# Fitting a nanobody to methionine-tRNA ligase

A glycine, the one residue without a side chain, lies in a strand on the surface of a Patescibacteria methionine-tRNA ligase, close to a valine, a lysine and a short acidic helix. This patch is the target for a 124-residue nanobody.

The target sequence, possibly a single domain of the enzyme: MTIKQKPNVSYDDFLKLDLRVGTIVSADDLENSNKLIKMIVDDGGDKRQIIAGIKKQYKVEDLVGKQVVFIANLEPREIAGLVSNGMILASHTGDDLPVVLIPERAVPDGSQIS

The starting nanobody: QVKLEESGGGLVQAGGSLRLSCAASERPFGLNAMAWFRQAPGAEREFVAVILWTNDYTYYADSVKGRFTISRDNAKVTVYLQMNNLKREDTAVYFCAVTDRTGGIRRASRYSYWGQGTQVTVSS

Folding the sequences together gives this model.
Amino acid sequence: MTIKQKPNVSYDDFLKLDLRVGTIVSADDLENSNKLIKMIVDDGGDKRQIIAGIKKQYKVEDLVGKQVVFIANLEPREIAGLVSNGMILASHTGDDLPVVLIPERAVPDGSQIS
Amino acid sequence: QVKLEESGGGLVQAGGSLRLSCAASERPFGLNAMAWFRQAPGAEREFVAVILWTNDYTYYADSVKGRFTISRDNAKVTVYLQMNNLKREDTAVYFCAVTDRTGGIRRASRYSYWGQGTQVTVSS
């Protein structure tokens, strides 16, 4: 089955996305969820709380110190009674098993993505 | 191949202090973290402390929090471990390690390069 391409976007529209590298500097399981992990992501300028449904694939001890690709300027969302600011980018297969995107090698926090 | 050279181990009285150093022969491409692990006789190697190279965040084993301080000199590609208020339980071979991998920074298996170790002995 071929996945259809979304409509084209302009380069200016792409530039509206603030995509960065940040480091997960802390991570905690949410006790009321078998799916959600609460993380603090530091991009060299800001620390922000991001909540993601990656508990099935990741243990908190393996997330601390991991660099991830994330969108910084997503509107805040309430997830499980907590505020999530931004979103870690992950691949999604058809089996709801996300795999986070990381830089191939360690880079400075705050590195822009294009 | 990156070589790690530890120094600063030795014999010290309980309650005393030691400062360990670990210098890398060259900077690994994509250096993410440098860490200290230790292994007591008859025990498994355990995590002690780590400093991230992409930022200055430090993480410690609970058993050493408040007593040990990890720091770095970026230009020398060198990590230090200041060990204060040493206890007999701190007696071990201390190993320096580096990784260019991200995440899992407390796991020995994530570290690509290791020093030969330096003995720290705390006498009562």
């Amino acid at each position: 089955m071929t996945i259809k391409q979304k409509p084209n976007v302009s380069y200016d529209d792409f530039l509206k996305l603030d995509l960065r590298v940040g480091t997960i500097v802390s991570a905690d399981d949410l006790e009321n969820s078998n799916k959600l992990i609460k993380m603090i992501v530091d991009d060299g300028g800001d620390k922000r709380q991001i909540i993601a449904g990656i508990k099935k694939q990741y243990k908190v001890e393996d997330l601390v110190g991991k660099q991830v690709v994330f969108i910084a300027n997503l509107e805040p969302r309430e997830i499980a009674g907590l505020v999530s600011n931004g979103m870690i980018l992950a691949s999604h297969t058809g089996d709801d098993l996300p795999v986070v995107l990381i830089p191939e090698r360690a880079v400075p926090d705050g590195s822009q993505i294009s | 191949q990156v070589k790690l050279e530890e120094s600063g181990g030795g014999l010290v009285q309980a309650g005393g202090s030691l400062r360990l150093s670990c210098a890398a022969s060259e900077r690994p491409f994509g250096l993410n973290a440098m860490a200290w692990f230790r292994q007591a006789p008859g025990a498994e190697r355990e995590f002690v402390a780590v400093i991230l190279w992409t930022n200055d965040y430090t993480y410690y084993a609970d058993s050493v929090k408040g007593r040990f301080t990890i720091s770095r000199d970026n230009a020398k590609v060198t990590v230090y471990l200041q060990m204060n208020n040493l206890k007999r339980e701190d007696t071990a071979v201390y190993f320096c390690a580096v990784t260019d991998r991200t995440g899992g920074i407390r796991r020995a298996s994530r570290y690509s390069y290791w020093g030969q170790g330096t003995q720290v002995t705390v006498s009562s």

Every structure and binding effect described here is computed, and none is measured. Residues are numbered sequentially along each chain, without an antibody numbering scheme. Each variant is made from the running best and compared with it.

## CDR2 and the target's Asp42 and Lys47

What does Tyr57Met do in the nanobody's CDR2? It is predicted to bind worse. Tyr57 rests against the target's Val25, Asp42 and Lys47 and hydrogen bonds to the latter two. Methionine has neither ring nor hydroxyl, which may be why no reliable pose emerges.

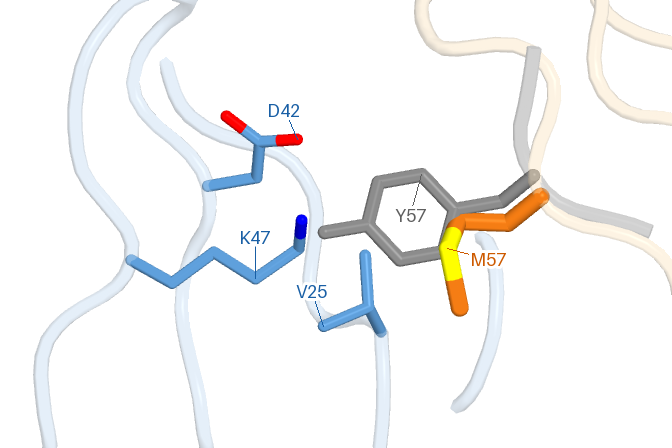
Tyr57Met, with the old side chain in gray, the new one in orange and the target's Val25, Asp42 and Lys47 in blue. These views use one predicted model apiece and draw its polar contacts as dashes; only those that persist from model to model count as bonds in the text.

How about Tyr57Arg, together with Asn32Phe in CDR1? The pair ranks lower. The starting Asn32 touches the target's Ala106, but the variant cannot be placed with confidence. Arginine might pair with Asp42 yet be repelled by Lys47, though the two substitutions cannot be judged separately here.

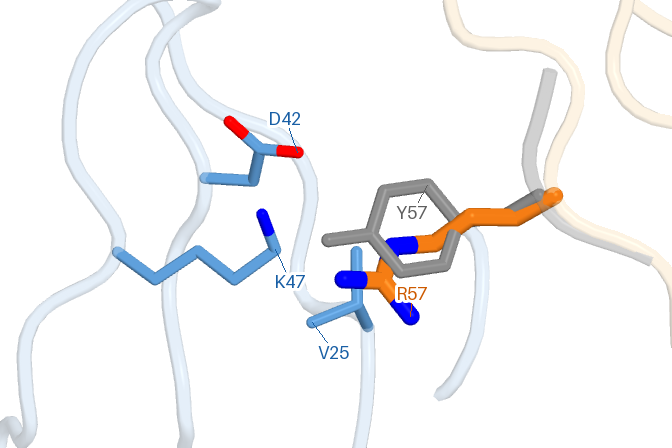
Tyr57Arg beside the target's Val25, Asp42 and Lys47.

## CDR3 along the strand and helix

What follows from Ile105Lys in CDR3? The model makes it far less likely to bind. The nanobody's Ile105 lies against the target's Val64 and Gly65, and no dependable pose survives the change. Lysine probably suits that nonpolar contact poorly, and it brings a positive charge near the target's Lys66.

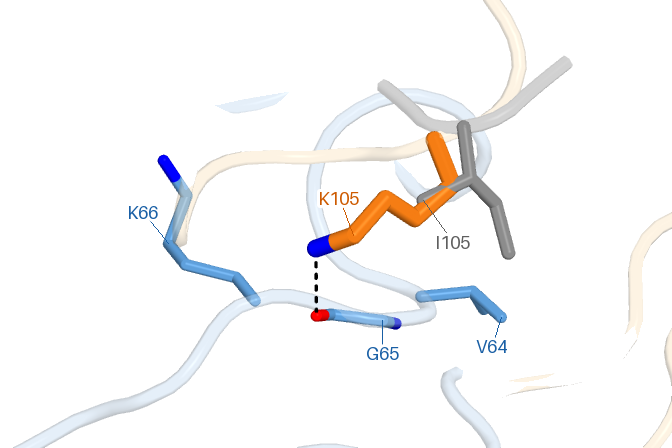
Ile105Lys with the target's Val64, Gly65 and Lys66.

And Gly104Ser, one position earlier? It is predicted to bind better and becomes the running best. Serine keeps glycine's backbone hydrogen bond with the target's Asp62 and adds another to the same residue, plausibly explaining the gain. The nanobody's Arg107 also no longer sits close to the target's like-charged Lys59.

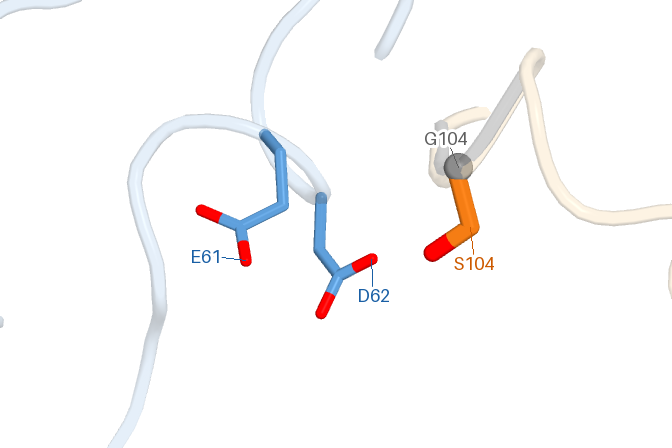
Gly104Ser next to the target's Glu61 and Asp62.

## CDR1 and CDR2 across the site

How does Phe29Pro in CDR1 fare with Thr54Gly in CDR2? This variant ranks lower. Phe29 leans on the target's Arg105, while Thr54 only grazes a patch including Gln67 and Ala106. Neither replacement holds a steady contact, and CDR3's contacts shift too, so the cause is unclear.

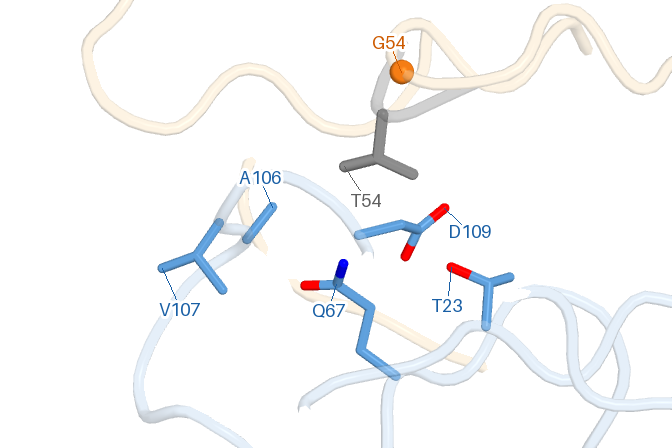
Thr54Gly near the target's Thr23, Gln67, Ala106, Val107 and Asp109.

What if CDR2 takes both Tyr57Trp and Tyr59Phe? Predicted binding is far worse, and the pose becomes uncertain. Tyr57 hydrogen bonds to the target's Asp42 and Lys47, while Tyr59 bonds to the backbone of Val25 and touches Val64. Both hydroxyls disappear, suggesting that aromatic rings alone are not enough, although tryptophan's bulk could also be responsible.

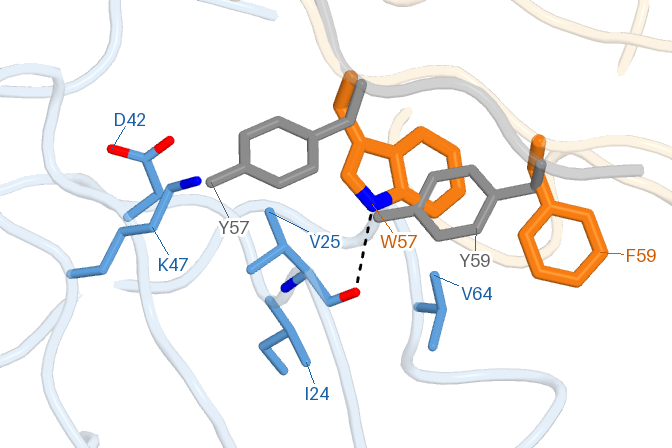
Tyr57Trp and Tyr59Phe with the target's Val25, Asp42, Lys47 and Val64.

What does Asn32Phe do by itself? It ranks higher and joins Ser104 in the running best. Where asparagine reaches only the target's Ala106, phenylalanine also covers Gly65 and Gln67. A glycine leaves room for a flat ring to lie close, which probably helps. Nearby contacts rearrange, with the nanobody's Gly103 forming a backbone hydrogen bond with Gly65. In hindsight, Tyr57Arg looks like the liability in the earlier pairing.

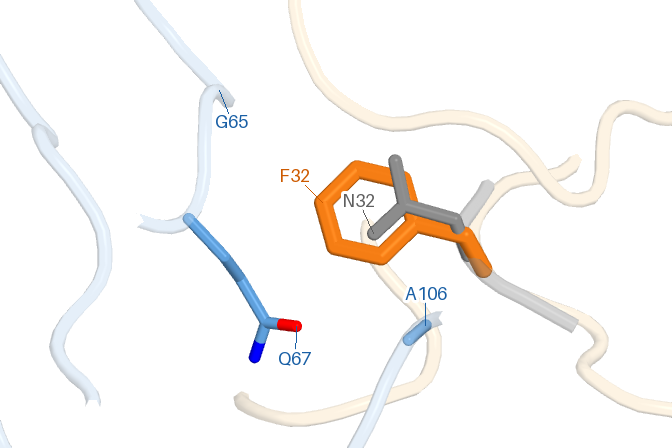
Asn32Phe with the target's Gly65, Gln67 and Ala106.

What happens when Phe32Tyr adds a hydroxyl to that ring? The variant ranks far lower. Tyrosine touches the same target residues and even hydrogen bonds to the backbone of Gly65, so the contacts do not explain the drop. Burying a hydroxyl may cost more than its bond returns.

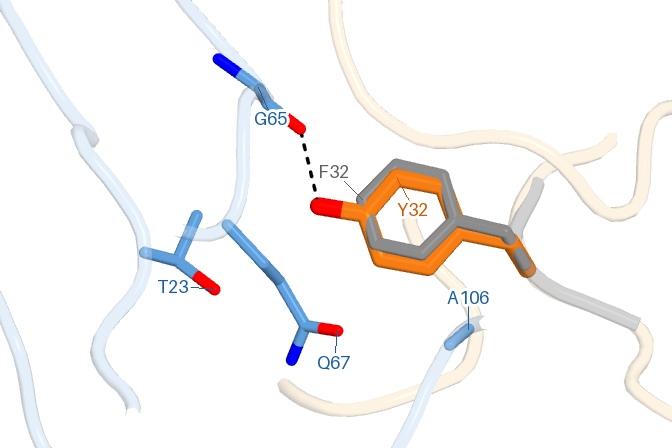
Phe32Tyr among the target's Thr23, Gly65, Gln67 and Ala106.

## Around the target's Gly65, Lys66 and Gln67

How does Phe29Pro fare with Thr102Ser in CDR3? The model finds this pair more likely to bind, and both substitutions are carried forward. Serine, like threonine, sits against the target's Lys66 and Gln67 and hydrogen bonds to the Gln67 backbone. Proline gives up the contact with the target's Arg105, and Tyr57 packs less against Lys47. These contacts offer no explanation, and neither substitution can take the credit alone.

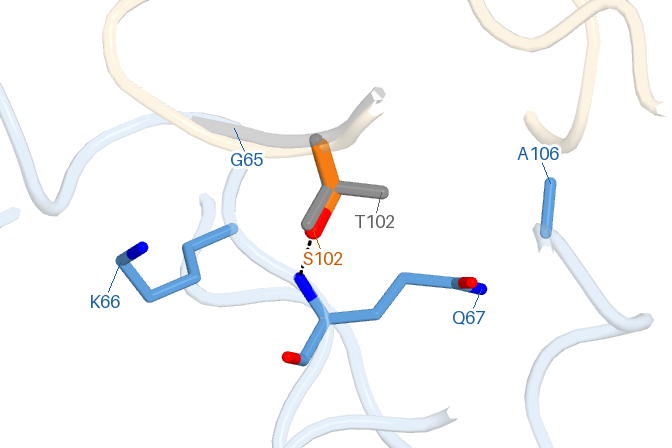
Thr102Ser with the target's Gly65, Lys66, Gln67 and Ala106.

What about Gly103Thr next door? It is predicted to bind far worse, with no convincing pose. The nanobody's Gly103 hydrogen bonds to the target's Gly65, backbone to backbone. So close an approach may leave no space for a branched side chain, or may need a loop shape that favors glycine.

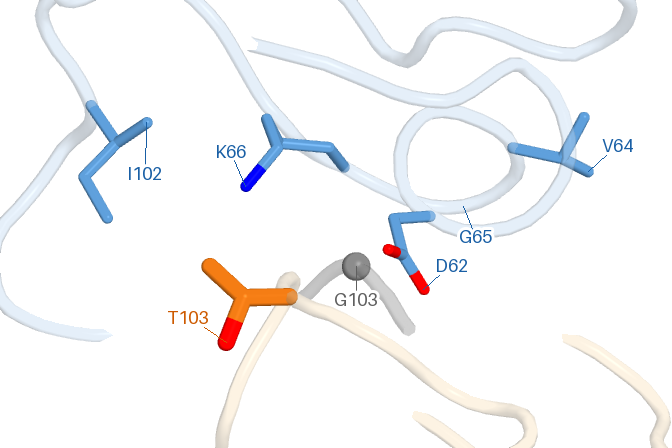
Gly103Thr near the target's Asp62, Val64, Gly65 and Lys66.

What comes of Leu52Phe in CDR2 plus Ser102Phe? The pair ranks far lower and has no settled pose. Leu52 only brushes the target's Thr23 and Gly65, whereas Ser102 hydrogen bonds to the Gln67 backbone. Either ring could crowd the interface, and phenylalanine's side chain cannot hydrogen bond as serine's can.

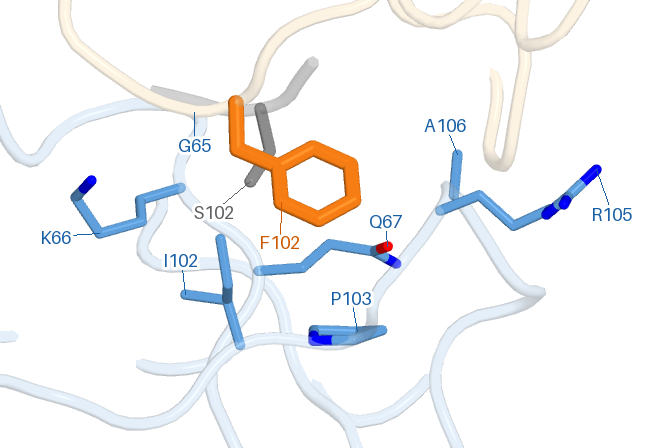
Ser102Phe with target residues including Lys66, Gln67 and Ala106.

## The flanks, near the target's Ala106

What does Thr54Gly do alone? It ranks about the same, and the running best keeps threonine. Thr54 makes only glancing contact with the target's Gln67, Ala106 and Val107, and glycine makes none that lasts, so the side chain seems to contribute little. Since Phe29Pro is also present, the earlier setback with these two may depend on the surrounding sequence.

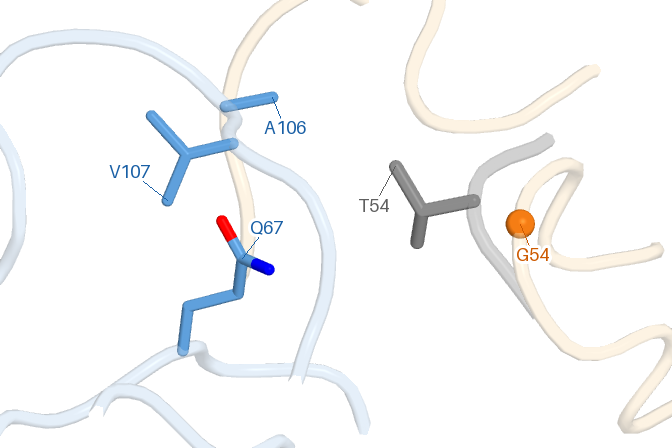
Thr54Gly beside the target's Gln67, Ala106 and Val107.

And Gly30Asn in CDR1 with Arg110Gly in CDR3? By the model, binding is far less likely. Asn30 hydrogen bonds to the backbone of the target's Ala106, which glycine only skims, and removing Arg110 takes a positive charge away from the target's Lys66. Both look helpful, and some other hydrogen bonds appear. However, the nanobody's Asn55 loses its bond to the target's Asp109, and Gly103 its bond with Gly65. That rearrangement may outweigh the gains.

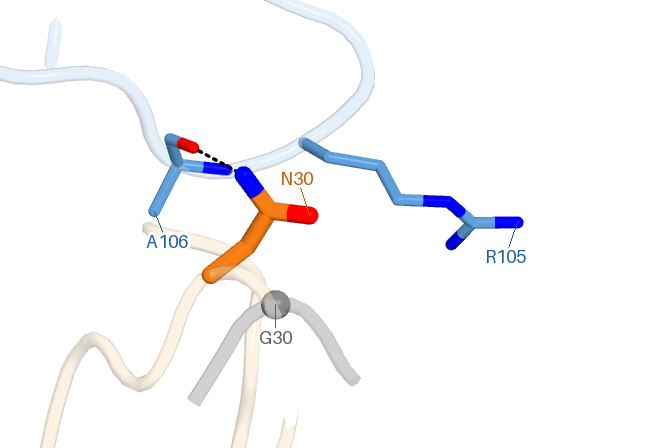
Gly30Asn near the target's Arg105 and Ala106.

## The CDR3 stretch from 102 to 104 and its neighbors

What is the effect of Ser102Arg with Ser104Tyr? This variant is predicted to bind far worse. Arg102 reaches farther, hydrogen bonding to the backbone of the target's Pro103 and Glu104, but drops the bond to Gln67 and lies against the positive Lys66 and Arg105. Tyr104 keeps the backbone bond with Asp62 but trades serine's additional one for packing. The nanobody's Arg107 also loses its salt bridge with the target's Glu61. Any of these could contribute.

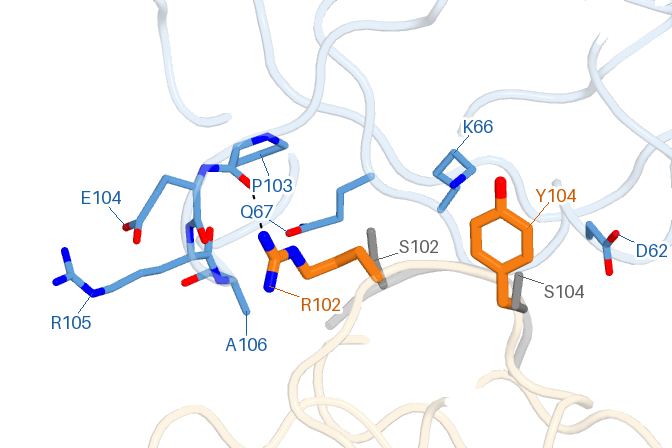
Ser102Arg and Ser104Tyr with target residues including Asp62, Lys66, Gln67 and Arg105.

How does Ser102Tyr do as a single substitution? It ranks far lower, and the model cannot place it reliably. Tyrosine retains a hydroxyl but carries it far from where serine meets the target's Gln67 backbone. Together with the phenylalanine and arginine variants, this suggests that position 102 needs a small side chain.

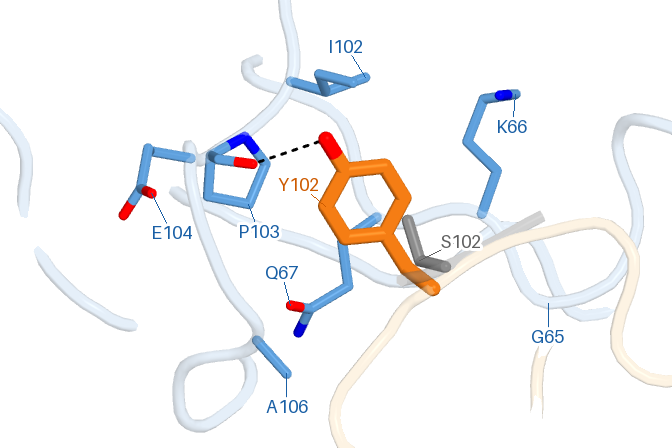
Ser102Tyr among target residues including Gly65, Lys66, Gln67 and Ala106.

What about Phe32His with Ser102Thr? Predicted binding is much worse, without a trustworthy pose. Threonine has already bonded to the target's Gln67 backbone in a design containing Phe32, so histidine is the likelier cause. Its smaller, more polar ring may be a poor cover for Gly65, Gln67 and Ala106.

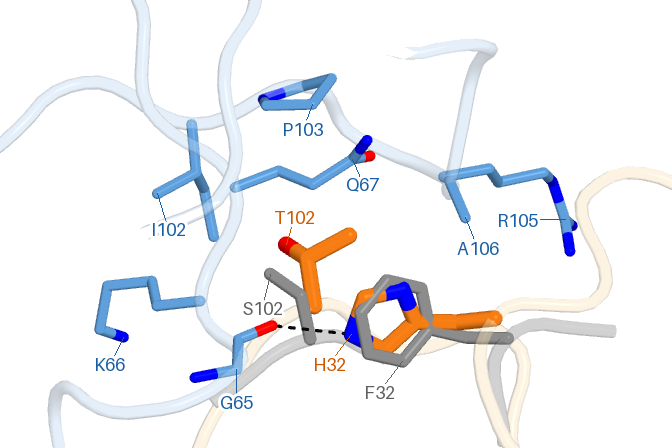
Phe32His and Ser102Thr with target residues including Gly65, Lys66, Gln67 and Ala106.

Where do Tyr59Ser and Gly103Tyr lead? They rank far lower, and no clear pose is found. Serine is probably too short to replace Tyr59 against the target's Val25 and Val64, while tyrosine adds bulk where Gly103 meets Gly65. Either could be enough.

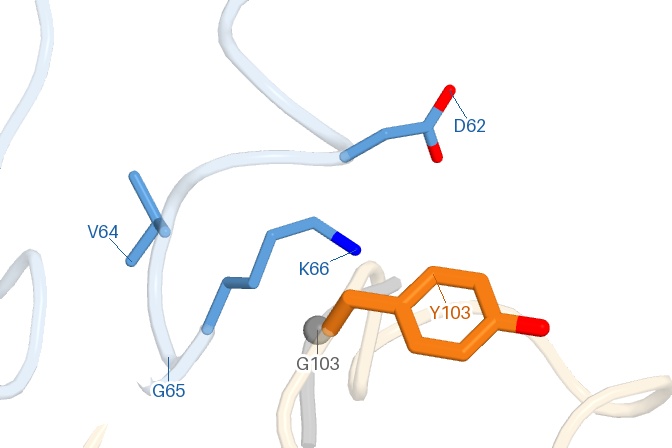
Gly103Tyr, laid onto the earlier design's pose, with the target's Asp62, Val64, Gly65 and Lys66.

## The whole interface

The best design overall carries Phe29Pro, Asn32Phe, Thr102Ser and Gly104Ser. It is predicted to bind far better than the starting nanobody, although confidence in its modelled interface is only moderate.

Its sequence: QVKLEESGGGLVQAGGSLRLSCAASERPPGLFAMAWFRQAPGAEREFVAVILWTNDYTYYADSVKGRFTISRDNAKVTVYLQMNNLKREDTAVYFCAVTDRSGSIRRASRYSYWGQGTQVTVSS

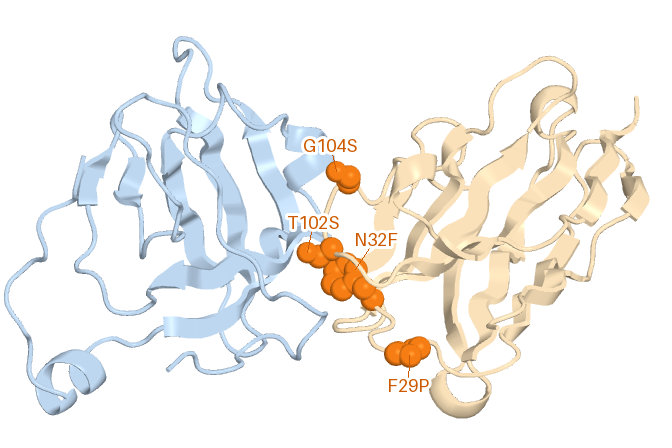
The final complex, with the target in pale blue, the nanobody in pale orange and the side chains that differ from the start as orange spheres.

The predictions favor a close fit around the target's Gly65. In the nanobody, that means phenylalanine at 32 and a CDR3 with a small hydroxyl residue at 102, glycine at 103, serine at 104 facing Asp62, and nonpolar isoleucine at 105 against Val64. The nanobody's Arg107, never varied, pairs with the acidic Glu61 and Asp62. In CDR2, the predictions favor keeping Tyr57 for the target's Asp42 and Lys47 and Tyr59 for the Val25 backbone, though Tyr59 is only ever changed alongside another residue. Position 54 appears more forgiving.

They weigh against large side chains at 102 and 103, a positive charge at 105, a more polar ring at 32, and replacing the CDR2 tyrosines. On this surface, the model rewards a snug fit that preserves the existing hydrogen bonds more reliably than it rewards adding new ones.